# Nanobody edits against a Pseudomonas Arm DNA-binding domain-containing protein

Target sequence: MGTRMPLTALQVKNAAPRERDYGLADGGGLFLWIRAAGGKSWRFRFRLDAKQSHISLGTVDKVTLAQARGGCARFRRRLLRSYYQ

Starting nanobody (both chains are numbered sequentially): QVQLVESGGGLVQAGGSLRLSCAVSGRTSSTLAAGWFRQAPGKEREFVATIFVSFGIALYADSVKGRFTISRDTAKNMVFLQMNSLKIEDTALYYCAVDSLDEPGGDDPLSEYNYWGQGTQVTVSS

Structure prediction before any mutation:
């Protein structure tokens, strides 16, 4: 089992397209999705009712790493609050 | 930077239905969630429903599950609350709220939403 390191702003900036789409994890279900065509967007991976789902928050041009982390944390907090009530 | 206007409130008999609307304008591209809250006289404002706008997942307070449905029209920047089987205890001032990623949110359910409307009154009579 490998150790996960959070992304840095520089890693987000420097992430380059490859032959296929790929993702870089930040932790907590947040990851950066890099399209082969060159776009970068934030996605949140989460589980709801035993199903894994993903959402897209938007591109790195519109949403910073800090904003993506904040949104992911708030989304998770609301889900936990609903399930543990 | 985000403005919210609620409509659709009114007087309705118990067992009846109302549909609330919330027009969201301004900078809406960073919206994580929209929600409805309510405040009855002498009580604290309480959560009713929220929808995560980009993927349509909705969460409800236990007191309204099965009776209320939150929805959105992303093309028109509208959020709706369909309220069926209304009860006297649903009487309250209903507020639309938005959680925008442009602003830091707080740690409690109310402060997590950084933009609020002025509210629309719903009164349920026996």
């Amino acid at each position: 089992m490998g150790t996960r390191m959070p992304l840095t702003a520089l890693q987000v900036k420097n992430a380059a397209p490859r032959e296929r789409d790929y993702g870089l994890a930040d932790g907590g279900g947040l990851f950066l999705w890099i399209r082969a065509a060159g776009g970068k967007s934030w996605r949140f991976r989460f589980r709801l009712d035993a199903k894994q789902s993903h959402i897209s928050l938007g591109t790195v041009d519109k949403v910073t790493l800090a904003q993506a982390r904040g949104g992911c944390a708030r989304f998770r907090r609301r889900l936990l609050r609903s399930y543990y009530q | 930077q985000v403005q919210l206007v609620e409509s659709g409130g009114g007087l309705v008999q118990a067992g009846g239905s109302l549909r609330l609307s919330c027009a969201v304008s301004g900078r809406t591209s960073s919206t994580l969630a929209a929600g409805w809250f309510r405040q009855a006289p002498g009580k604290e404002r309480e959560f009713v429903a929220t929808i995560f706008v980009s993927f349509g997942i909705a969460l409800y307070a236990d007191s309204v599950k099965g009776r209320f449905t939150i929805s959105r029209d992303t093309a028109k920047n509208m959020v709706f609350l369909q309220m069926n089987s209304l009860k006297i205890e649903d009487t309250a001032l209903y507020y639309c709220a938005v959680d925008s990623l442009d602003e830091p949110g707080g740690d409690d359910p109310l402060s997590e939403y950084n933009y609020w409307g002025q509210g629309t009154q719903v009164t349920v009579s026996s």

All structures and effects on binding described here come from a computer model, not from measurement.

## E112A

Q: What happens when E112, in the binder's CDR3, becomes alanine?

A: Predicted affinity falls relative to the starting design. E112 forms salt bridges with R77, R78 and R81 on a target helix and lies against R78. With alanine, the model finds no reliable placement for the binder, probably because a methyl group cannot pair with these positive charges. The starting design remains the running best.

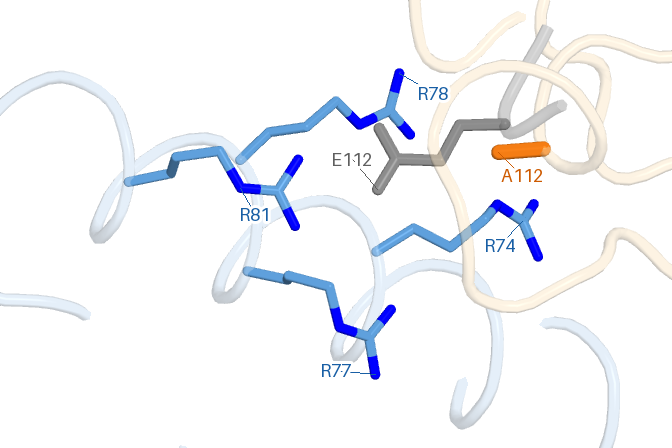
E112A beside target R74, R77, R78 and R81, with the old side chain gray, the new one orange and target residues blue. Each close-up shows one of several predicted models, with close polar atoms joined by dashes; a bond that most other predictions lack is treated as absent in the text.

## L101R

Q: How does the binder fare with arginine in place of CDR3's L101?

A: It is less likely to bind, by the model, and the edit is dropped. L101 makes a backbone hydrogen bond to target Q67, whereas the candidate has no dependable pose. Arginine could offer the same backbone bond, so its long, charged side chain may be a poor fit here.

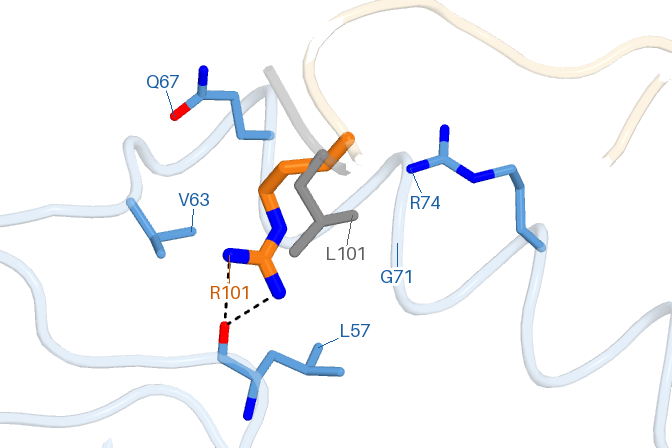
L101R with target L57, V63, Q67, G71 and R74.

## G105T

Q: What does threonine do at G105 in the binder's CDR3?

A: Predicted affinity rises, and this candidate becomes the running best. Glycine only grazes target R74, while threonine rests against it and forms a hydrogen bond. A small side chain with both a hydroxyl and a methyl group seems to suit arginine's polar tip and hydrocarbon stem.

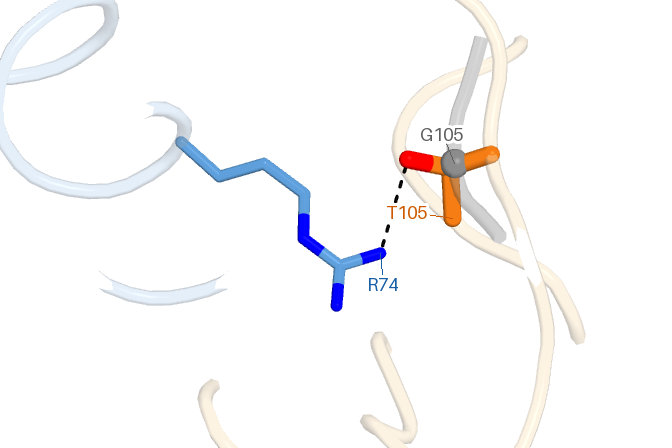
G105T next to target R74.

## D99Y

Q: What follows from exchanging CDR3's D99 for tyrosine?

A: Predicted affinity falls sharply, so D99 stays. The binder's aspartate lies against target R74 and R78 and forms salt bridges with both. The candidate cannot be placed with confidence, plausibly because tyrosine removes the negative charge and adds a bulky ring.

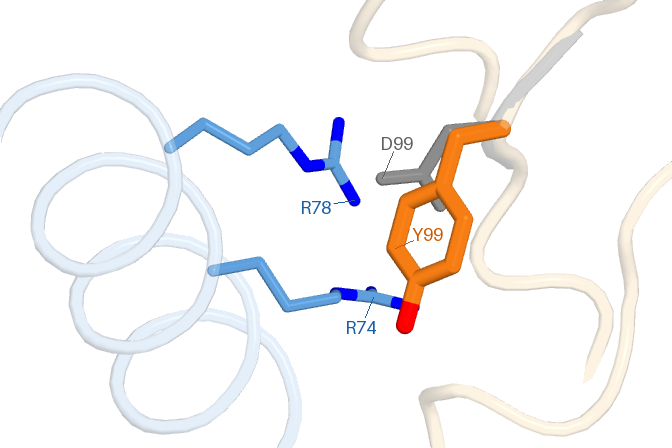
D99Y laid onto the earlier design's pose, with target R74 and R78.

## Y113K

Q: How does lysine compare with the binder's Y113, in CDR3?

A: The candidate is much less likely to bind, by the model, and is discarded. Y113 only brushes target R78, yet with lysine the binder's position becomes uncertain. That light contact does not explain so large an effect. Lysine may be repelled by the target's arginines, or the tyrosine may support the loop.

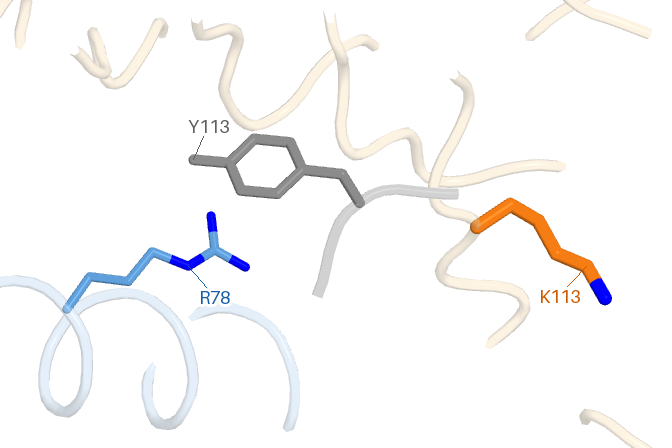
Y113K laid onto the earlier design's pose, near target R78.

## L32F, I57P, A58R and G106K

Q: What results from combining L32F in CDR1, I57P and A58R in CDR2, and G106K in CDR3?

A: Predicted affinity falls steeply, and none is kept. In the running best, binder L32 sits against target G71 and binder I57 against target F75, while A58 and G106 skim target Y83 and R77, respectively. No reliable pose remains. Proline could distort CDR2 and the added positive charges could repel the target, but no edit can be singled out.

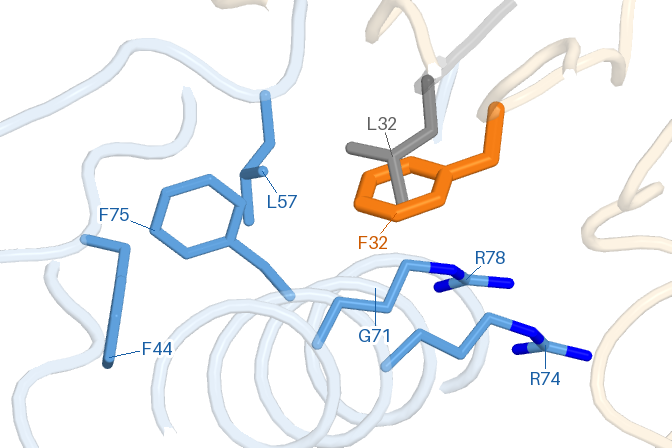
L32F with target F44, L57, G71, R74, F75 and R78.

## L32Y

Q: What if CDR1's L32 becomes tyrosine, with no other edit?

A: This candidate is more likely to bind, by the model, and takes over as the running best. Leucine rests on target G71, but the tyrosine makes no consistent contact with the target. Elsewhere, binder D107 gains a backbone hydrogen bond to target R81, and binder L59 loses contact with target Y83. These changes do not clearly explain the gain, which may be indirect.

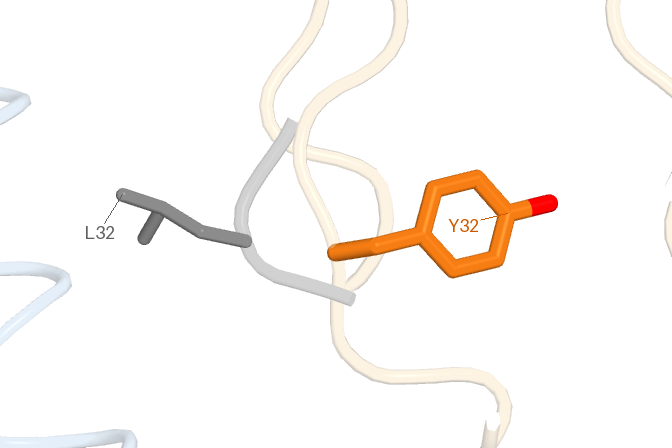
L32Y with the old binder laid onto the new pose and no target residue close enough to draw.

## A33Q, F52Y, S54V and P109Y

Q: How do A33Q in CDR1, F52Y and S54V in CDR2, and P109Y in CDR3 work together?

A: They bring a large fall in predicted affinity and are set aside. Binder F52 nestles against target R74, F75 and R78, and binder P109 against R81. The binder's A33 lightly touches target R78, as its S54 does target L57 and V63. The candidate has no trustworthy placement. Every edit adds bulk, so crowding is a possible cause.

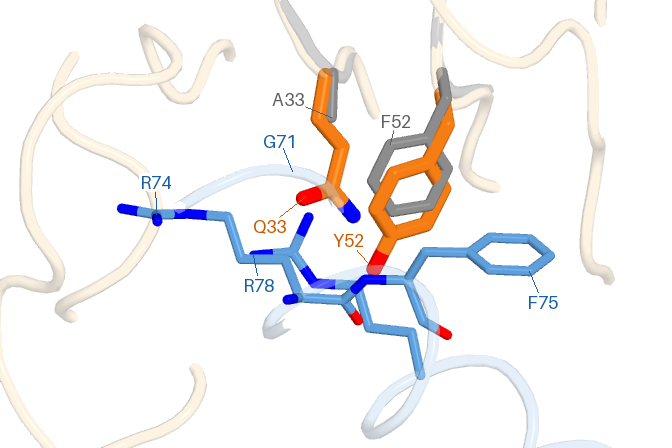
F52Y and A33Q laid onto the earlier design's pose, with target G71, R74, F75 and R78.

## T31I, D107E, L110E and N114H

Q: What is the effect of T31I in CDR1 with D107E, L110E and N114H in CDR3?

A: Predicted affinity rises, and all four pass into the new running best. Binder T31 hydrogen-bonds to the backbone of target K62 and contacts V63 and Q67, whereas isoleucine has no stable partner. D107E trades a salt bridge with target R77 for packing against it and keeps the backbone bond to R81. Binder position 110 has no lasting contact before or after, and H114 newly grazes target R74.

Elsewhere, binder Y32 settles against target R74, binder S100 gains a backbone hydrogen bond to it, and binder L101 leans on target Q67. D99 no longer packs against R74. The extra negative charge may suit this positive surface, but no single edit can take the credit.

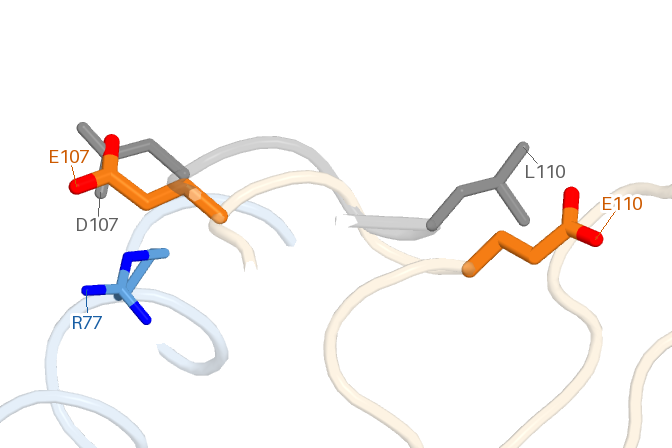
D107E and L110E with target R77.

## L101V

Q: What happens when CDR3's L101 is shortened to valine?

A: The binder becomes far less likely to bind, by the model, so leucine stays. L101 now fits against target L57 and Q67, and valine leaves no dependable pose. Since both valine and arginine fare worse, the site appears to need leucine's particular reach and shape as well as its nonpolar character.

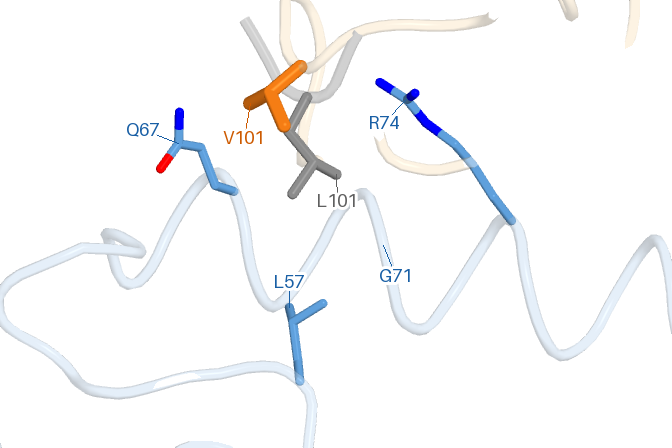
L101V laid onto the earlier design's pose, with target L57, Q67, G71 and R74.

## F52I, L101H, P109W and E112F

Q: Where does F52I in CDR2 lead when joined by L101H, P109W and E112F in CDR3?

A: Predicted affinity falls a long way, and the running best is unchanged. Binder F52 contacts target F75 and R78, binder L101 meets target L57 and Q67, and binder P109 meets R81. E112 supplies its salt bridges and a backbone hydrogen bond to target R78. The candidate cannot be reliably positioned. Losing E112's charge is a reasonable suspect, given E112A, but any of the edits could contribute.

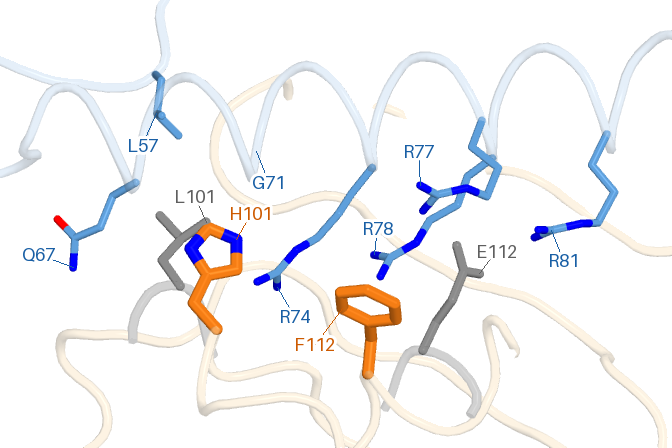
E112F and L101H laid onto the earlier design's pose, with target L57, Q67, G71, R74, R77, R78 and R81.

## S100Q, L101I, T105Q and E112Y

Q: What comes of making S100Q, L101I, T105Q and E112Y together in CDR3?

A: By the model, this candidate is much less likely to bind, and it is not kept. Binder S100 bonds to target R74 through the backbone, and binder T105 rests on the same arginine. L101's packing and E112's salt bridges are also at stake, and no credible pose emerges. Isoleucine branches near the backbone, like valine, and tyrosine lacks glutamate's charge, so either could be responsible.

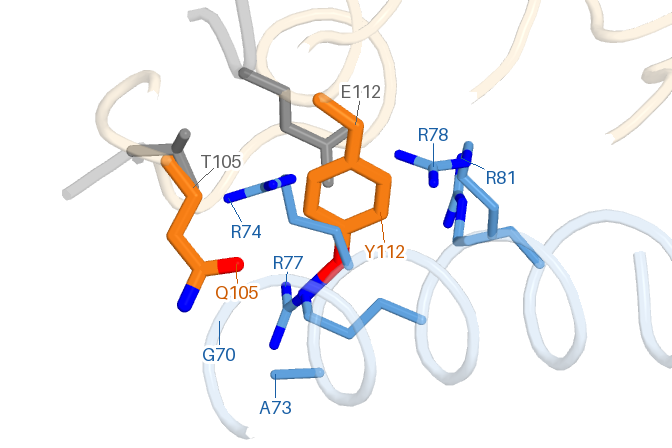
E112Y and T105Q with target G70, A73, R74, R77, R78 and R81.

## F55Y

Q: What does adding a hydroxyl to the binder's F55, in CDR2, do?

A: Predicted affinity falls sharply, so phenylalanine stays. F55 lies against target F44, I55 and F75. Tyrosine keeps these neighbours and also reaches target S56 and L57. Binder D99 and L101 gain packing with target R74, but L101 loses target L57, and binder E112 loses its backbone bond to R78. The hydroxyl may be costly to bury in this largely nonpolar patch, or it may nudge the binder out of position.

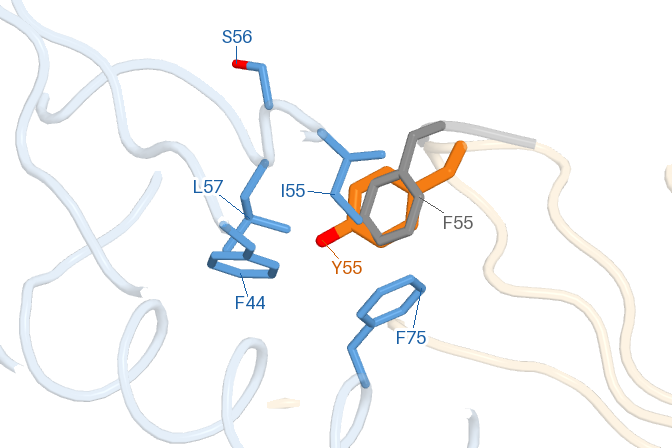
F55Y with target F44, I55, S56, L57 and F75.

## S54N, L101I, P104G and P109V

Q: How does the binder respond to S54N in CDR2 plus L101I, P104G and P109V in CDR3?

A: It is far less likely to bind, by the model, and the edits are dropped. Binder S54 and P104 only brush target L57 and R74, respectively, while binder L101 presses against target L57 and Q67, and binder P109 against R81. The candidate's placement is uncertain. Removing the prolines may loosen CDR3, although the loss of leucine could also account for the result.

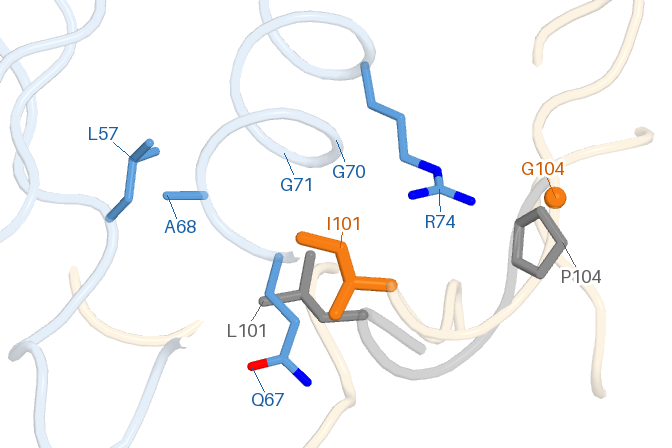
L101I and P104G with target L57, Q67, A68, G70, G71 and R74.

## I57V, D99E, S100L and T105S

Q: What changes with I57V in CDR2 and D99E, S100L and T105S in CDR3?

A: Predicted affinity holds about level, and the running best stands. The shorter binder V57 keeps target F75 but loses target I55. Binder E99 preserves the salt bridges to target R74 and R78, L100 preserves the backbone bond to R74, and S105 hydrogen-bonds to R74 where threonine packs against it.

Binder L101 gains contact with target V63, and binder G106 a backbone bond to target R77. The bond from binder D102 to target Q67 is lost, as is E112's backbone bond to R78. Keeping the charge at 99 may explain the tolerance, though gains and losses could be cancelling.

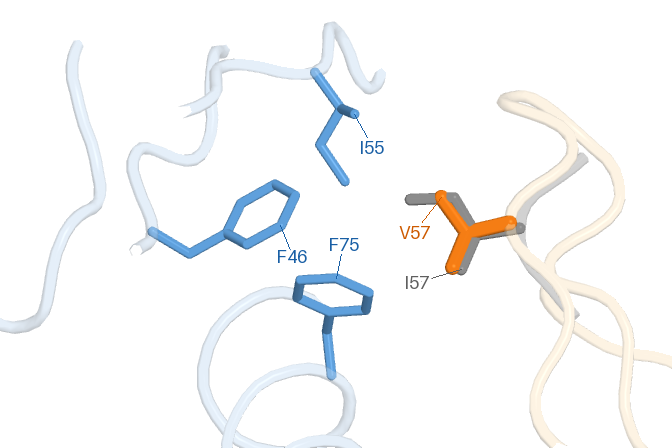
I57V with target F46, I55 and F75.

## S100Q

Q: What does S100Q, in CDR3, do on its own?

A: The candidate is about as likely to bind, by the model, and S100 is retained. Glutamine keeps the hydrogen bond to target R74, presumably because it uses the backbone. Binder K65 gains a bond to the backbone of target S82, and binder L101 gains contact with target V63 and a backbone bond to R74. Binder D102 loses its bond to Q67. S100Q is therefore unlikely to have driven the fall in the earlier combination containing it.

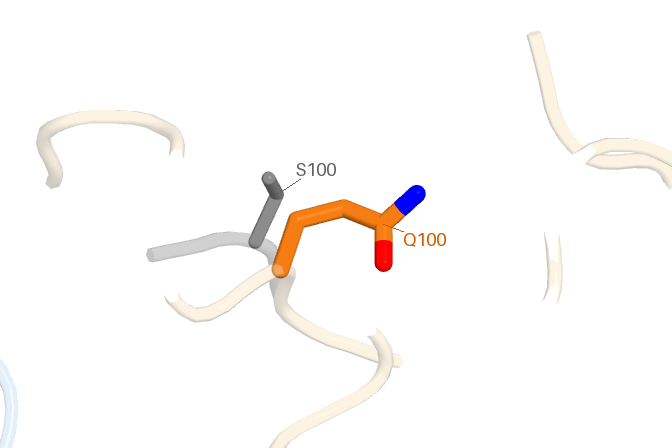
S100Q, with no target residue close enough to draw.

## A33I, F55Y, L59A and L101Q

Q: What is the outcome of A33I in CDR1, F55Y and L59A in CDR2, and L101Q in CDR3?

A: Predicted affinity falls greatly, and none is carried forward. Binder A33 just reaches target R78, and binder L59 covers target R78, L79 and S82. Binder F55 and L101 hold their sites around target F44 and L57. The model cannot settle on a pose for the candidate. F55Y is damaging alone and could suffice, while shortening L59 and making position 101 polar may remove further packing.

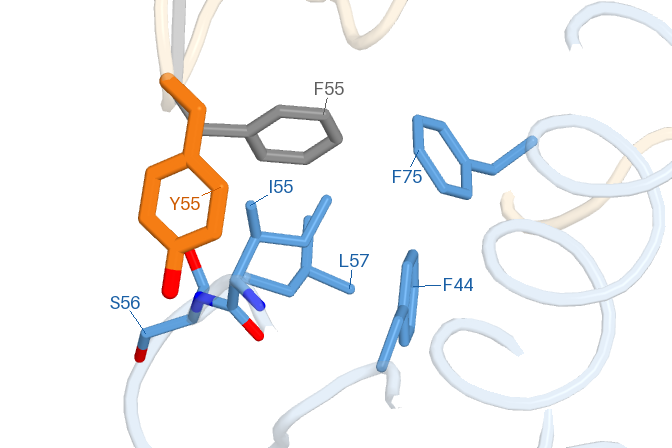
F55Y laid onto the earlier design's pose, with target F44, I55, S56, L57 and F75.

## The overall best design

The overall best carries T31I, L32Y, G105T, D107E, L110E and N114H. Its predicted affinity is far above the starting design's, and its interface is modelled with confidence.

Final sequence: QVQLVESGGGLVQAGGSLRLSCAVSGRTSSIYAAGWFRQAPGKEREFVATIFVSFGIALYADSVKGRFTISRDTAKNMVFLQMNSLKIEDTALYYCAVDSLDEPTGEDPESEYHYWGQGTQVTVSS

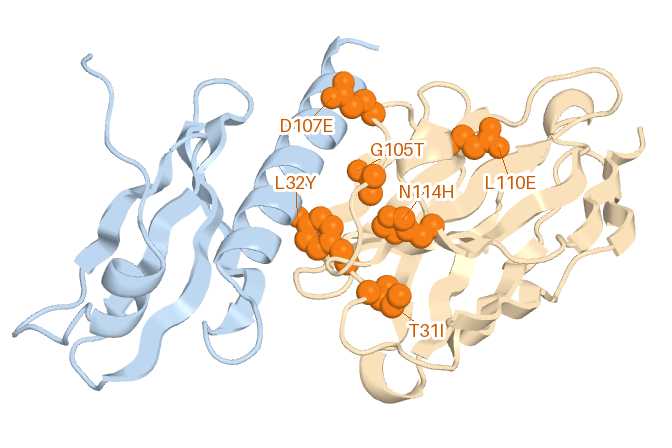
The final complex, with the target pale blue, the binder pale orange and side chains that differ from the start as orange spheres.

## What this target wants from a binder

The predictions favor acidic CDR3 side chains facing the target's arginine-rich helix. Binder D99 pairs with target R74 and R78, and binder E112 with R77, R78 and R81. Glutamate at 99 is tolerated alongside other edits. Binder T105, E107 and P109 add packing along the same helix, with threonine preferred to glycine at 105.

They also favor closely fitted nonpolar side chains. Binder F55 and I57 cover the patch formed by target F44, I55 and F75, while binder F52 and L59 lie along the helix around R78. Binder L101 fits against target L57 and Q67. Tyrosine is preferred to leucine at binder position 32, and in the final complex it contacts target L57, G71 and R74 and hydrogen-bonds to G71's backbone. Binder position 100 bonds through its backbone and accepts varied side chains.

The predictions argue against removing the binder's negative charge at 99 or 112, adding a hydroxyl to its F55, putting lysine at 113, or replacing L101, even with the chemically similar valine.